Client: The target is a helix-hairpin-helix domain-containing protein from Paraglaciecola: MMNKYTVAFLFSLSSLLFLPSFLHAAPVKNEASQVKTVKVNINTAHLEELILLPGIGAKKAQSIIEYRTKNGKFKSLNELTEVKGIGSKMLQKLEGRIKLN

The starting antibody Fv, numbered sequentially along each chain, is: VH: EVQLQESGPSLVKPSQTLSLTCSVTGDSITREANSWIRKFPGNKLEYMGYIDKFGDTEYHPSLKSRISITRDTSKNQYYLQLNSVTTEDTATYYCARGMLEYWGQGTSVTVSS VL: DIVLTQSPATLSVTPGDSVSLSCRASQSVYNELHWYQQKSHESPRLLIKYATTRESGIPSRFSGSGSGTDFTLSINSVETEDFGMYFCQQTDKSPWTFGGGTKLEIK

The predicted pose of the binder on its target:
């Protein structure tokens, strides 16, 4: 779905080395920016993804992983406050950036 | 220190329901998830499922149609029911807790006519 | 299902030897790989969690390494109480699965 790009369809440009091209035409693409807002799945994400979340360093990320292993999948985003070091204030920073599935 | 102990029948006939109890001492069963695991003849271990600290369950897909894990928080016990057993359910059954750092001693169950 | 393949199936050693036990996963399980010991007539005992972290109370002669698909449990200078079965387990994807085990026995 994503492959692409570039797309800028090449317009094919060849014919165009010439002028200030522009040529633009194709396509684009509109959804590229939408893809950039992918949320982190807290039930499946690994350390390297979790540490990208605001306020979540390696220690808290490992604690998230340990919590879901010890207790089963998170059933709500609020359940993150059961993880040591993650309170309601931090959960507010995470909203919009995390999901369960 | 947390301790777990399985109890239940050692012999069950095919097509019947296997019912086991795990009795937990030293901490509440509502603090972490509680699991059932079984070990078949030949040393194959299978994770059967868990009941979490809120009472919700997750089961191994191959068992989902016939397994039930329940609990009684006032007795600090949780239970395995496995319906419609066959000889292939012959195993040692363990209760375990959390990240499986706590295990019961196991109970041997034979399914035989 | 993620298959965990342990090798060798049996490892015969003399106390004092250092040994390595292998666990290979059929696809990446990242660091969500754990090691258990089970002696005859006992329940499993967690040794190493998350590939490398020793559980509290486990002697330092046990260590774990690896990530992704290839994992090793090392025992430096095997002691007589170490003989028994060793299993790996993954918790990355449901269903959680165990390896078939390695039997560590006295030569």
């Amino acid at each position: 779905m994503m492959n692409k790009y570039t797309v800028a369809f090449l317009f094919s440009l060849s014919s165009l080395l010439f002028l200030p091209s522009f040529l633009h035409a194709a396509p684009v693409k509109n959804e590229a920016s939408q893809v950039k807002t992918v949320k982190v799945n807290i039930n499946t994400a690994h350390l390297e993804e979790l540490i990208l979340l605001p306020g979540i360093g390696a220690k808290k990320a490992q604690s998230i992983i340990e919590y879901r292993t010890k207790n089963g999948k998170f059933k709500s985003l609020n359940e993150l406050t059961e993880v040591k070091g993650i309170g309601s204030k931090m959960l507010q920073k995470l909203e919009g950036r995390i999901k369960l599935n | 220190e947390v301790q777990l102990q399985e109890s239940g029948p050692s012999l069950v006939k095919p097509s019947q329901t296997l019912s086991l109890t795990c009795s937990v001492t030293g901490d509440s069963i509502t603090r972490e998830a509680n699991s059932w695991i079984r070990k078949f003849p030949g040393n194959k271990l299978e994770y059967m499922g868990y009941i979490d600290k809120f009472g919700d369950t997750e089961y191994h897909p191959s068992l989902k149609s016939r397994i039930s894990i329940t609990r009684d928080t006032s007795k600090n016990q949780y239970y395995l029911q496995l319906n419609s057993v066959t000889t292939e359910d012959t195993a040692t059954y363990y209760c375990a807790r959390g990240m499986l750092e706590y295990w019961g001693q196991g109970t041997s169950v034979t399914v035989s006519s | 299902d993620i298959v965990l393949t342990q090798s060798p199936a049996t490892l015969s050693v003399t106390p004092g030897d250092s040994v390595s036990l292998s666990c290979r996963a059929s696809q990446s399980v990242y660091n969500e790989l754990h090691w258990y010991q089970q002696k005859s007539h006992e329940s499993p005992r967690l040794l190493i969690k998350y590939a490398t972290t020793r559980e509290s109370g486990i002697p330092s002669r046990f260590s774990g390494s690896g990530s992704g698909t290839d994992f090793t449990l090392s025992i430096n200078s095997v002691e007589t109480e170490d003989f028994g079965m060793y299993f790996c387990q993954q918790t990355d994807k449901s269903p959680w699965t165990f390896g078939g085990g390695t039997k560590l026995e006295i030569k």

Consultant: All structures and outcomes here come from computational prediction, not from an assay.

Client: What does VL Tyr30Pro, in CDR-L1, do?

Consultant: Predicted affinity decreases, so the starting design remains our template, the best design so far. Proline rests against target His46 just as tyrosine does, and that contact alone doesn't explain the drop. Proline's constrained backbone may suit this loop poorly.

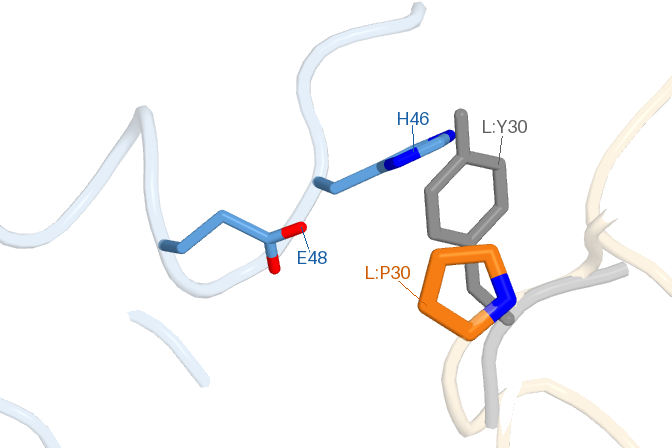
VL Tyr30Pro beside target His46 and Glu48, with the old side chain gray, the new one orange and target residues blue. These views use one predicted model apiece and draw its polar contacts as dashes; a bond that most other predictions lack is treated as absent in the text.

Client: How about VL Tyr30Phe with Tyr50His in CDR-L2?

Consultant: The mutant comes out about level, and the template stays. VL Phe30 touches target Glu48 as well as His46. VL His50 keeps the contact with target Glu66, but exchanges tyrosine's Ile65 contact and Thr69 hydrogen bond for a bond to Gln62. Elsewhere, VL Lys49 gains a salt bridge to target Glu66 while VL Glu32 loses one to Arg68. The gains and losses may cancel.

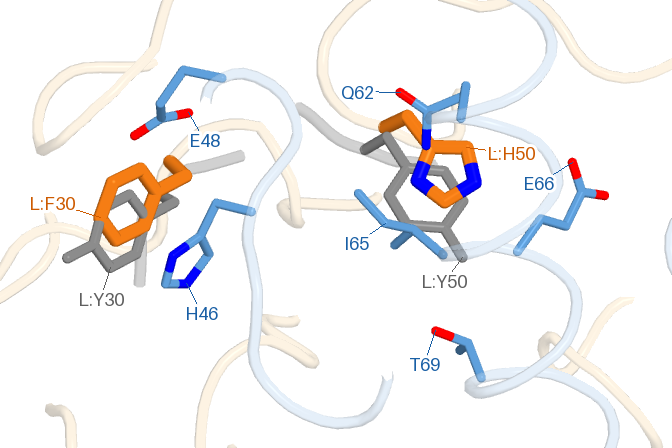
VL Tyr50His and Tyr30Phe with target His46, Glu48, Gln62, Ile65, Glu66 and Thr69.

Client: And VH Ala33Ser, in CDR-H1, with VL Tyr30Phe and Asn31Tyr?

Consultant: Predicted affinity is essentially unchanged, so none is kept. VH Ser33 preserves the backbone hydrogen bond to target Lys70 and adds another through its hydroxyl. VL Phe30 still lies against target His46, while VL Tyr31 loses asparagine's faint touch on Gln62. In this combination, an extra hydrogen bond brings no net benefit.

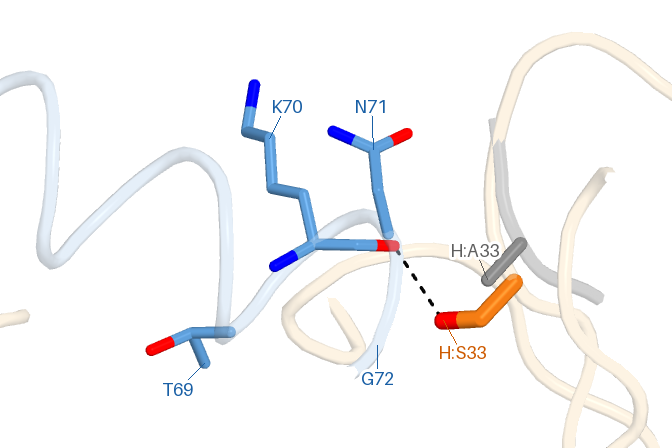
VH Ala33Ser with target Thr69, Lys70, Asn71 and Gly72.

Client: What happens with VL Tyr30Ser alone?

Consultant: Predicted affinity increases, and this mutant becomes the template. Serine keeps the contact with target His46 and adds a hydrogen bond to Glu48. Its short side chain seems to place a hydroxyl where the carboxylate can accept it. Two other new contacts may contribute: VH Glu58 meets target Lys73, and VL Lys93 hydrogen-bonds to target His46.

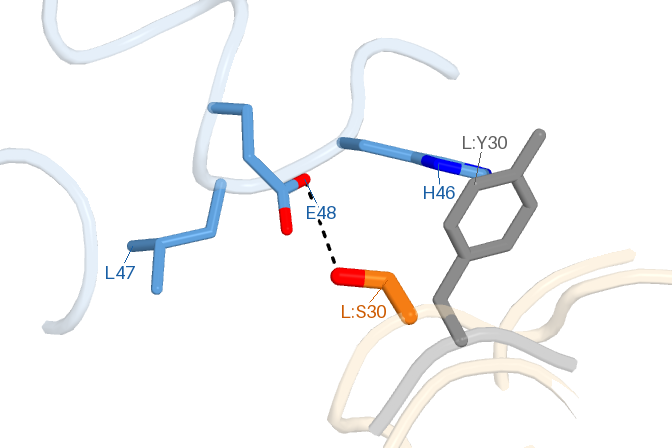
VL Tyr30Ser with target His46, Leu47 and Glu48.

Client: What about VH Tyr50Trp, in CDR-H2?

Consultant: It underperforms the new template in silico. Tyrosine sits against target Gly72 and hydrogen-bonds to the Lys73 backbone. Tryptophan covers Thr69 and Gly72 but loses that bond, and VH Glu58 leaves target Lys73. VH Glu32 and Lys53 gain contacts, but apparently too little to compensate for a bulkier ring with no hydroxyl.

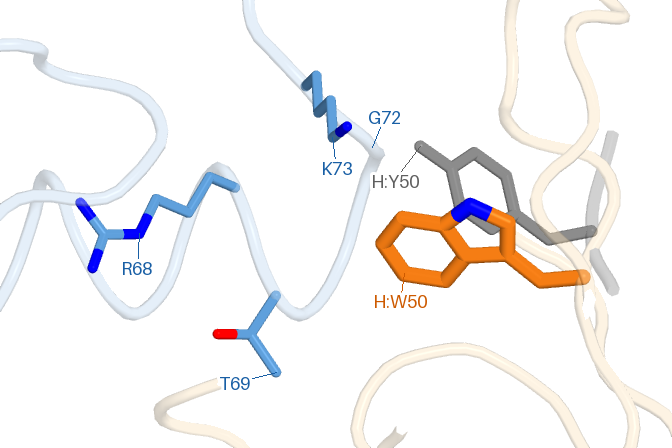
VH Tyr50Trp with target Arg68, Thr69, Gly72 and Lys73.

Client: Suppose VH Asp52Asn and Phe54Leu, in CDR-H2, come with VL Trp96Tyr in CDR-L3?

Consultant: That mutant falls far behind in the prediction. VH Leu54 loses the phenyl ring's packing against target Lys75 and Glu79, and VL Tyr96 only grazes target Arg68, whereas tryptophan rests on Thr69. VH residue 52 makes little contact either way. Lost packing at two sites is a plausible cause, though the substitutions can't be separated.

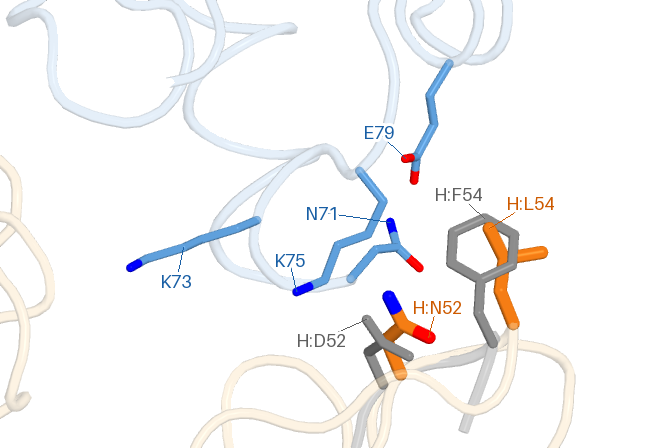
VH Asp52Asn and Phe54Leu with target Asn71, Lys73, Lys75 and Glu79.

Client: How do VL Ser30Leu, Tyr50Leu and Trp96Asn fare together?

Consultant: They are expected to hurt badly. The antibody can't be placed reliably on the target, so its new contacts are unknown. The substitutions remove the hydroxyls that bond to target Glu48 and Thr69, along with aromatic rings lying against Ile65, Glu66 and Thr69. That may strip away too much of VL's support.

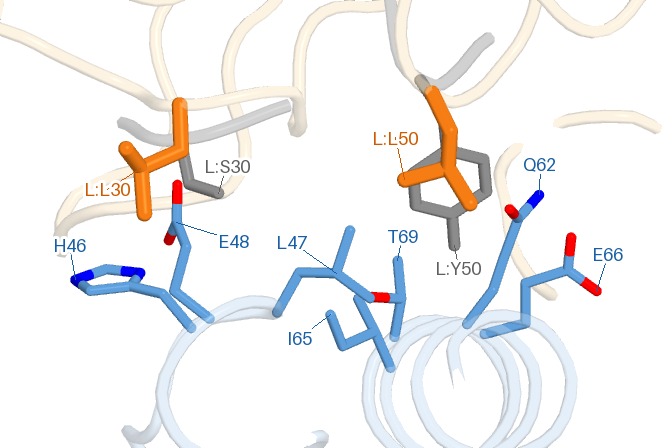
VL Tyr50Leu and Ser30Leu with target His46, Leu47, Glu48, Gln62, Ile65, Glu66 and Thr69.

Client: And VH Tyr50Gln and Glu101Asp with VL Glu32Leu?

Consultant: Predicted affinity drops. VH Gln50 loses the bond to the target's Lys73 backbone. In CDR-H3, Asp101 keeps glutamate's charge but loses its salt bridge to target Lys70, perhaps because it is one carbon shorter. VL Leu32, in CDR-L1, still meets target Ile65 but cannot pair with Arg68. Several VL contacts with target His46 and Thr69 also disappear, so no single loss takes the blame.

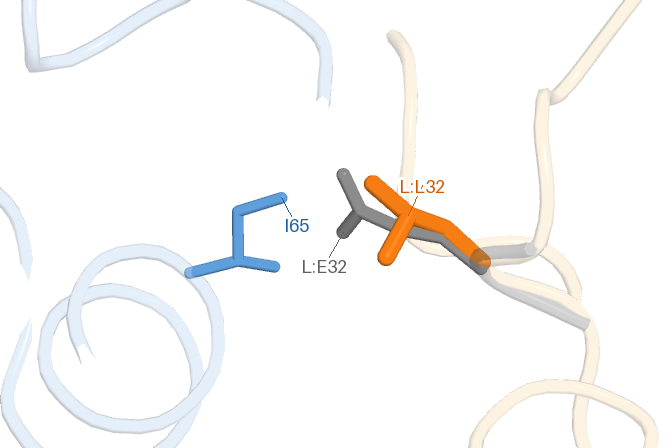
VL Glu32Leu beside target Ile65, with the old binder laid onto the new pose.

Client: What do VH Lys53Gly and VL Ser30Gly do?

Consultant: The pair underperforms by a wide margin in silico, with no trustworthy arrangement of the complex. In the template, VH Lys53 in CDR-H2 hydrogen-bonds to target Tyr67 and forms a salt bridge with Glu82, while VL Ser30 bonds to target Glu48. Glycine offers none of these side-chain interactions and may also loosen both loops.

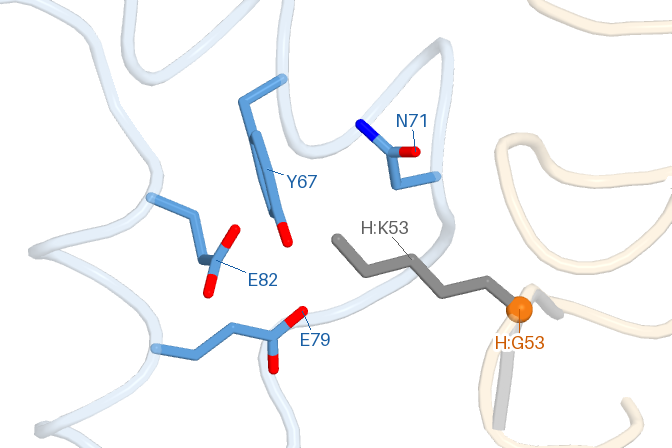
VH Lys53Gly laid onto the template's pose, with target Tyr67, Asn71, Glu79 and Glu82.

Client: What about VH Lys53Ser with VL Thr91Asn and Asp92Glu?

Consultant: Predicted affinity decreases sharply, and again the placement is too uncertain to read contacts from. Serine lacks the reach and charge that lysine brings to target Tyr67 and Glu82. The two CDR-L3 substitutions alter residues that touch target Thr69 and hydrogen-bond to His46. Any of the three could be responsible.

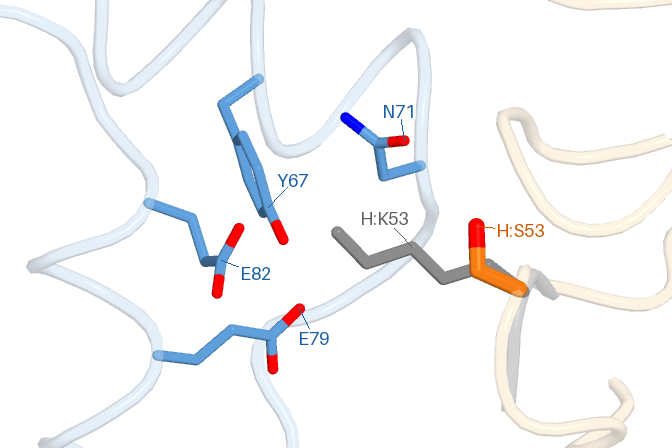
VH Lys53Ser laid onto the template's pose, with target Tyr67, Asn71, Glu79 and Glu82.

Client: How about VH Phe54Tyr and Met99Leu with VL Glu32Gln?

Consultant: This mutant comes out ahead in the prediction, and all three substitutions enter the template. VH Tyr54 keeps the ring against target Lys75 and Glu79 and adds a hydrogen bond to Glu79. VH Leu99, in CDR-H3, takes over methionine's contact with target Thr69. VL Gln32 stays on target Ile65 but gives up the Arg68 salt bridge. Elsewhere, packing grows at target His46, Gln62 and Asn71, while VH Tyr50 and VL Tyr50 each lose a hydrogen bond. The new hydroxyl facing a carboxylate is an attractive explanation, but it isn't isolated.

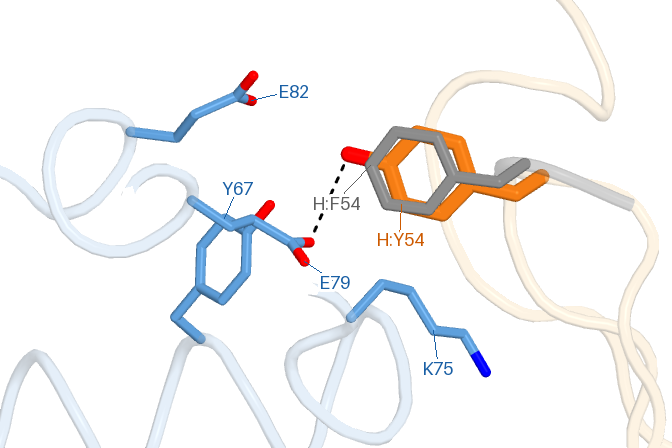
VH Phe54Tyr with target Tyr67, Lys75, Glu79 and Glu82.

Client: What does VL Asn31Arg do in CDR-L1?

Consultant: It is expected to hurt. Asparagine hydrogen-bonds to target Gln62 in this template, whereas arginine finds no stable partner. Neighboring VL Ser30 also loses its bond to target Glu48, and some packing at Gln62 and Asn71 goes. A compact amide seems to fit better than a long, charged side chain.

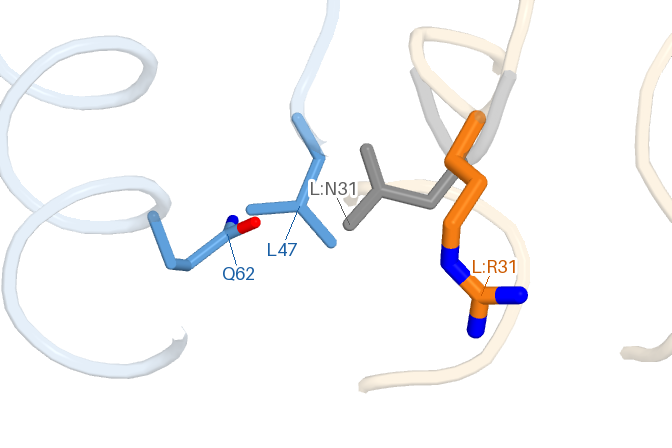
VL Asn31Arg with target Leu47 and Gln62.

Client: And VH Arg31Asn, in CDR-H1?

Consultant: The prediction hardly moves, and the template stays. Both residues only brush target Asn71, which suggests that this position contributes little to the interface.

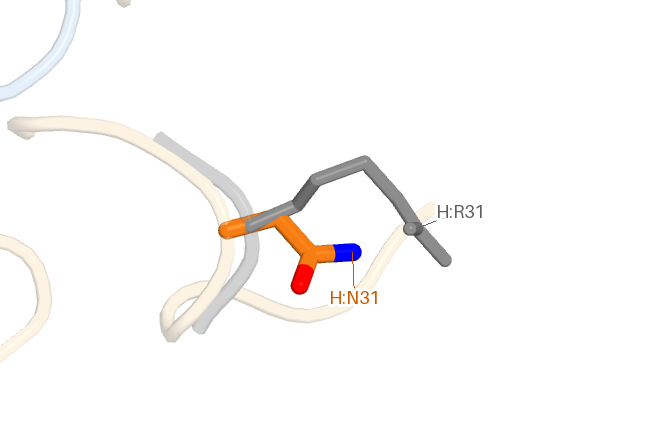
VH Arg31Asn, with no target residue near enough to be drawn.

Client: What happens with VH Asp52Trp and VL Gln32Tyr?

Consultant: Predicted affinity falls steeply, and no dependable binding pose emerges. In the template, VH Asp52 forms a salt bridge with target Lys75, and VL Gln32 lies against target Ile65. The substitutions remove that charge pair, and two large rings may crowd the interface.

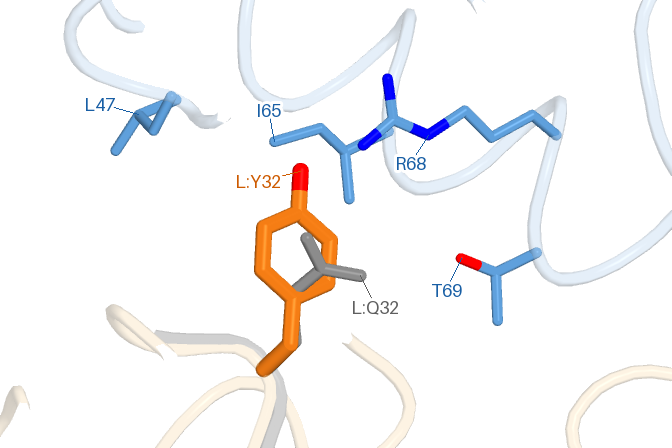
VL Gln32Tyr laid onto the template's pose, with target Leu47, Ile65, Arg68 and Thr69.

Client: How does VH Tyr50Phe fare?

Consultant: It comes out behind in the prediction. Tyrosine packs against target Gly72, which phenylalanine scarcely reaches. This template already lacks the hydrogen bond to the target's Lys73 backbone, so losing that bond can't be the explanation. The hydroxyl may instead help fill the space or seat the ring.

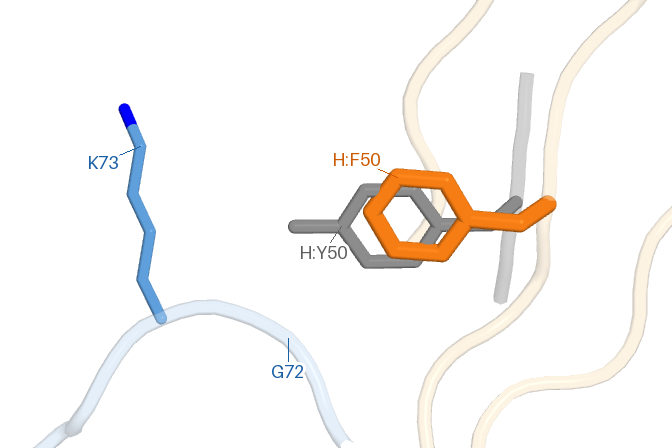
VH Tyr50Phe with target Gly72 and Lys73.

Client: What about VH Glu32Pro and Tyr54Phe with VL Ser30Glu?

Consultant: The mutant underperforms heavily in silico. VH Pro32, in CDR-H1, loses the salt bridge to target Lys70, and VH Phe54 keeps its packing but loses the hydrogen bond to target Glu79. VL Glu30 gains a bond to the target's Leu47 backbone, yet puts a negative charge close to Glu48, serine's former partner. Repulsion and lost bonds probably add up.

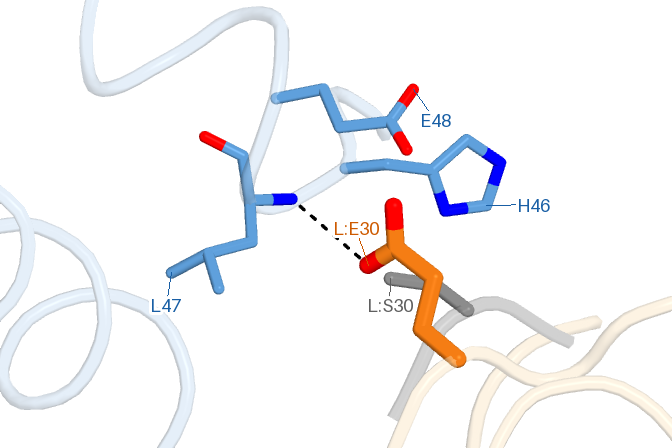
VL Ser30Glu with target His46, Leu47 and Glu48.

Client: And VH Ala33Leu with VL Trp96Arg?

Consultant: This pair outperforms the template in silico, and both are carried forward. VH Leu33 keeps the backbone hydrogen bond to target Lys70 and now packs against that residue as well as Asn71. VH Glu32 and Leu99 also close around Lys70. VL Arg96 replaces tryptophan's packing on target Thr69 with a hydrogen bond to its backbone. A closer fit at this helix end, where backbone carbonyls can accept bonds, may outweigh some lost VL packing at target Gln62 and His46. Neither substitution can be credited alone.

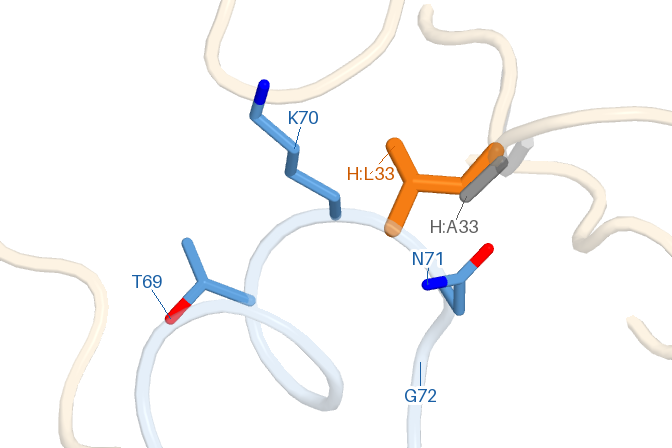
VH Ala33Leu with target Thr69, Lys70, Asn71 and Gly72.

Client: What do VH Asp56Ala and VL Ser30Lys do?

Consultant: Predicted affinity decreases greatly, so the template stands. VH Asp56, in CDR-H2, packs against target Lys75 and forms a salt bridge with it, while alanine hardly makes contact. VL Lys30 still touches target His46, but loses the hydrogen bond to Glu48 and forms no salt bridge despite its opposite charge. VL Tyr50 also leaves target Ile65, and VL Asp92 loses its bond to target His46.

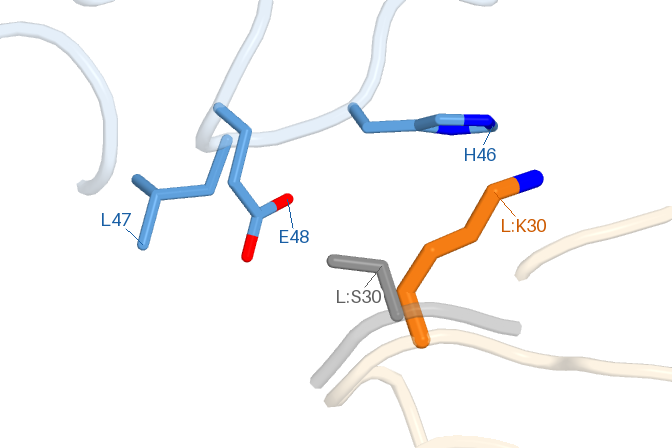
VL Ser30Lys with target His46, Leu47 and Glu48.

Client: Which design is best overall?

Consultant: The one carrying VH Ala33Leu, Phe54Tyr and Met99Leu with VL Tyr30Ser, Glu32Gln and Trp96Arg. It comes out far ahead of the start in the prediction, with a confidently modelled interface. Its sequence is: VH: EVQLQESGPSLVKPSQTLSLTCSVTGDSITRELNSWIRKFPGNKLEYMGYIDKYGDTEYHPSLKSRISITRDTSKNQYYLQLNSVTTEDTATYYCARGLLEYWGQGTSVTVSS VL: DIVLTQSPATLSVTPGDSVSLSCRASQSVSNQLHWYQQKSHESPRLLIKYATTRESGIPSRFSGSGSGTDFTLSINSVETEDFGMYFCQQTDKSPRTFGGGTKLEIK

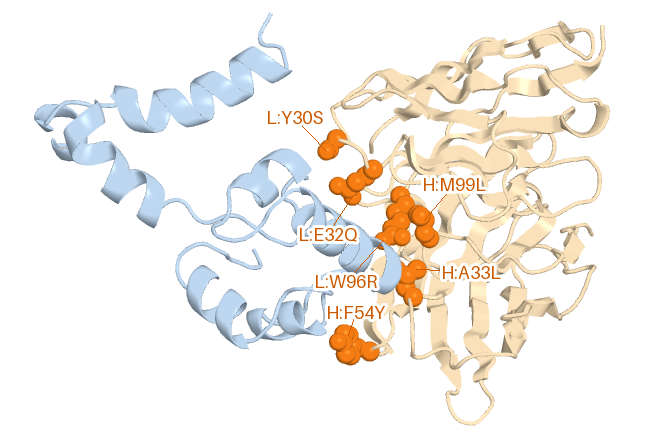
The whole final complex, with the target pale blue, the binder pale orange and side chains that differ from the start as orange spheres.

Client: So what does this target want from a binder?

Consultant: The predictions favor acidic side chains facing the target's lysines: VH Asp52 and Asp56 at Lys75, VH Glu58 at Lys73, and VH Glu101 at Lys70. Around target Thr69 to Asn71, they favor close packing combined with hydrogen bonds to the backbone, supplied by VH Leu33 and Leu99 and VL Thr91 and Arg96. VH Lys53 adds a long donor that reaches target Tyr67.

Tyrosines suit VH 54, against target Lys75 and Glu79, and VL 50, along Ile65, Glu66 and Thr69. At VH 50, tyrosine is preferred over both phenylalanine and tryptophan. In CDR-L1, small polar residues do best, with Ser30 bonding to target Glu48 and Asn31 to target Gln62.

Single substitutions argue against proline at VL 30 and arginine at VL 31. Less certainly, because the evidence comes from combined substitutions, the predictions also disfavor either charge at VL 30, large rings at VH 52 and VL 32, shortening VH Lys53, and removing or shortening the acids that face the target's lysines.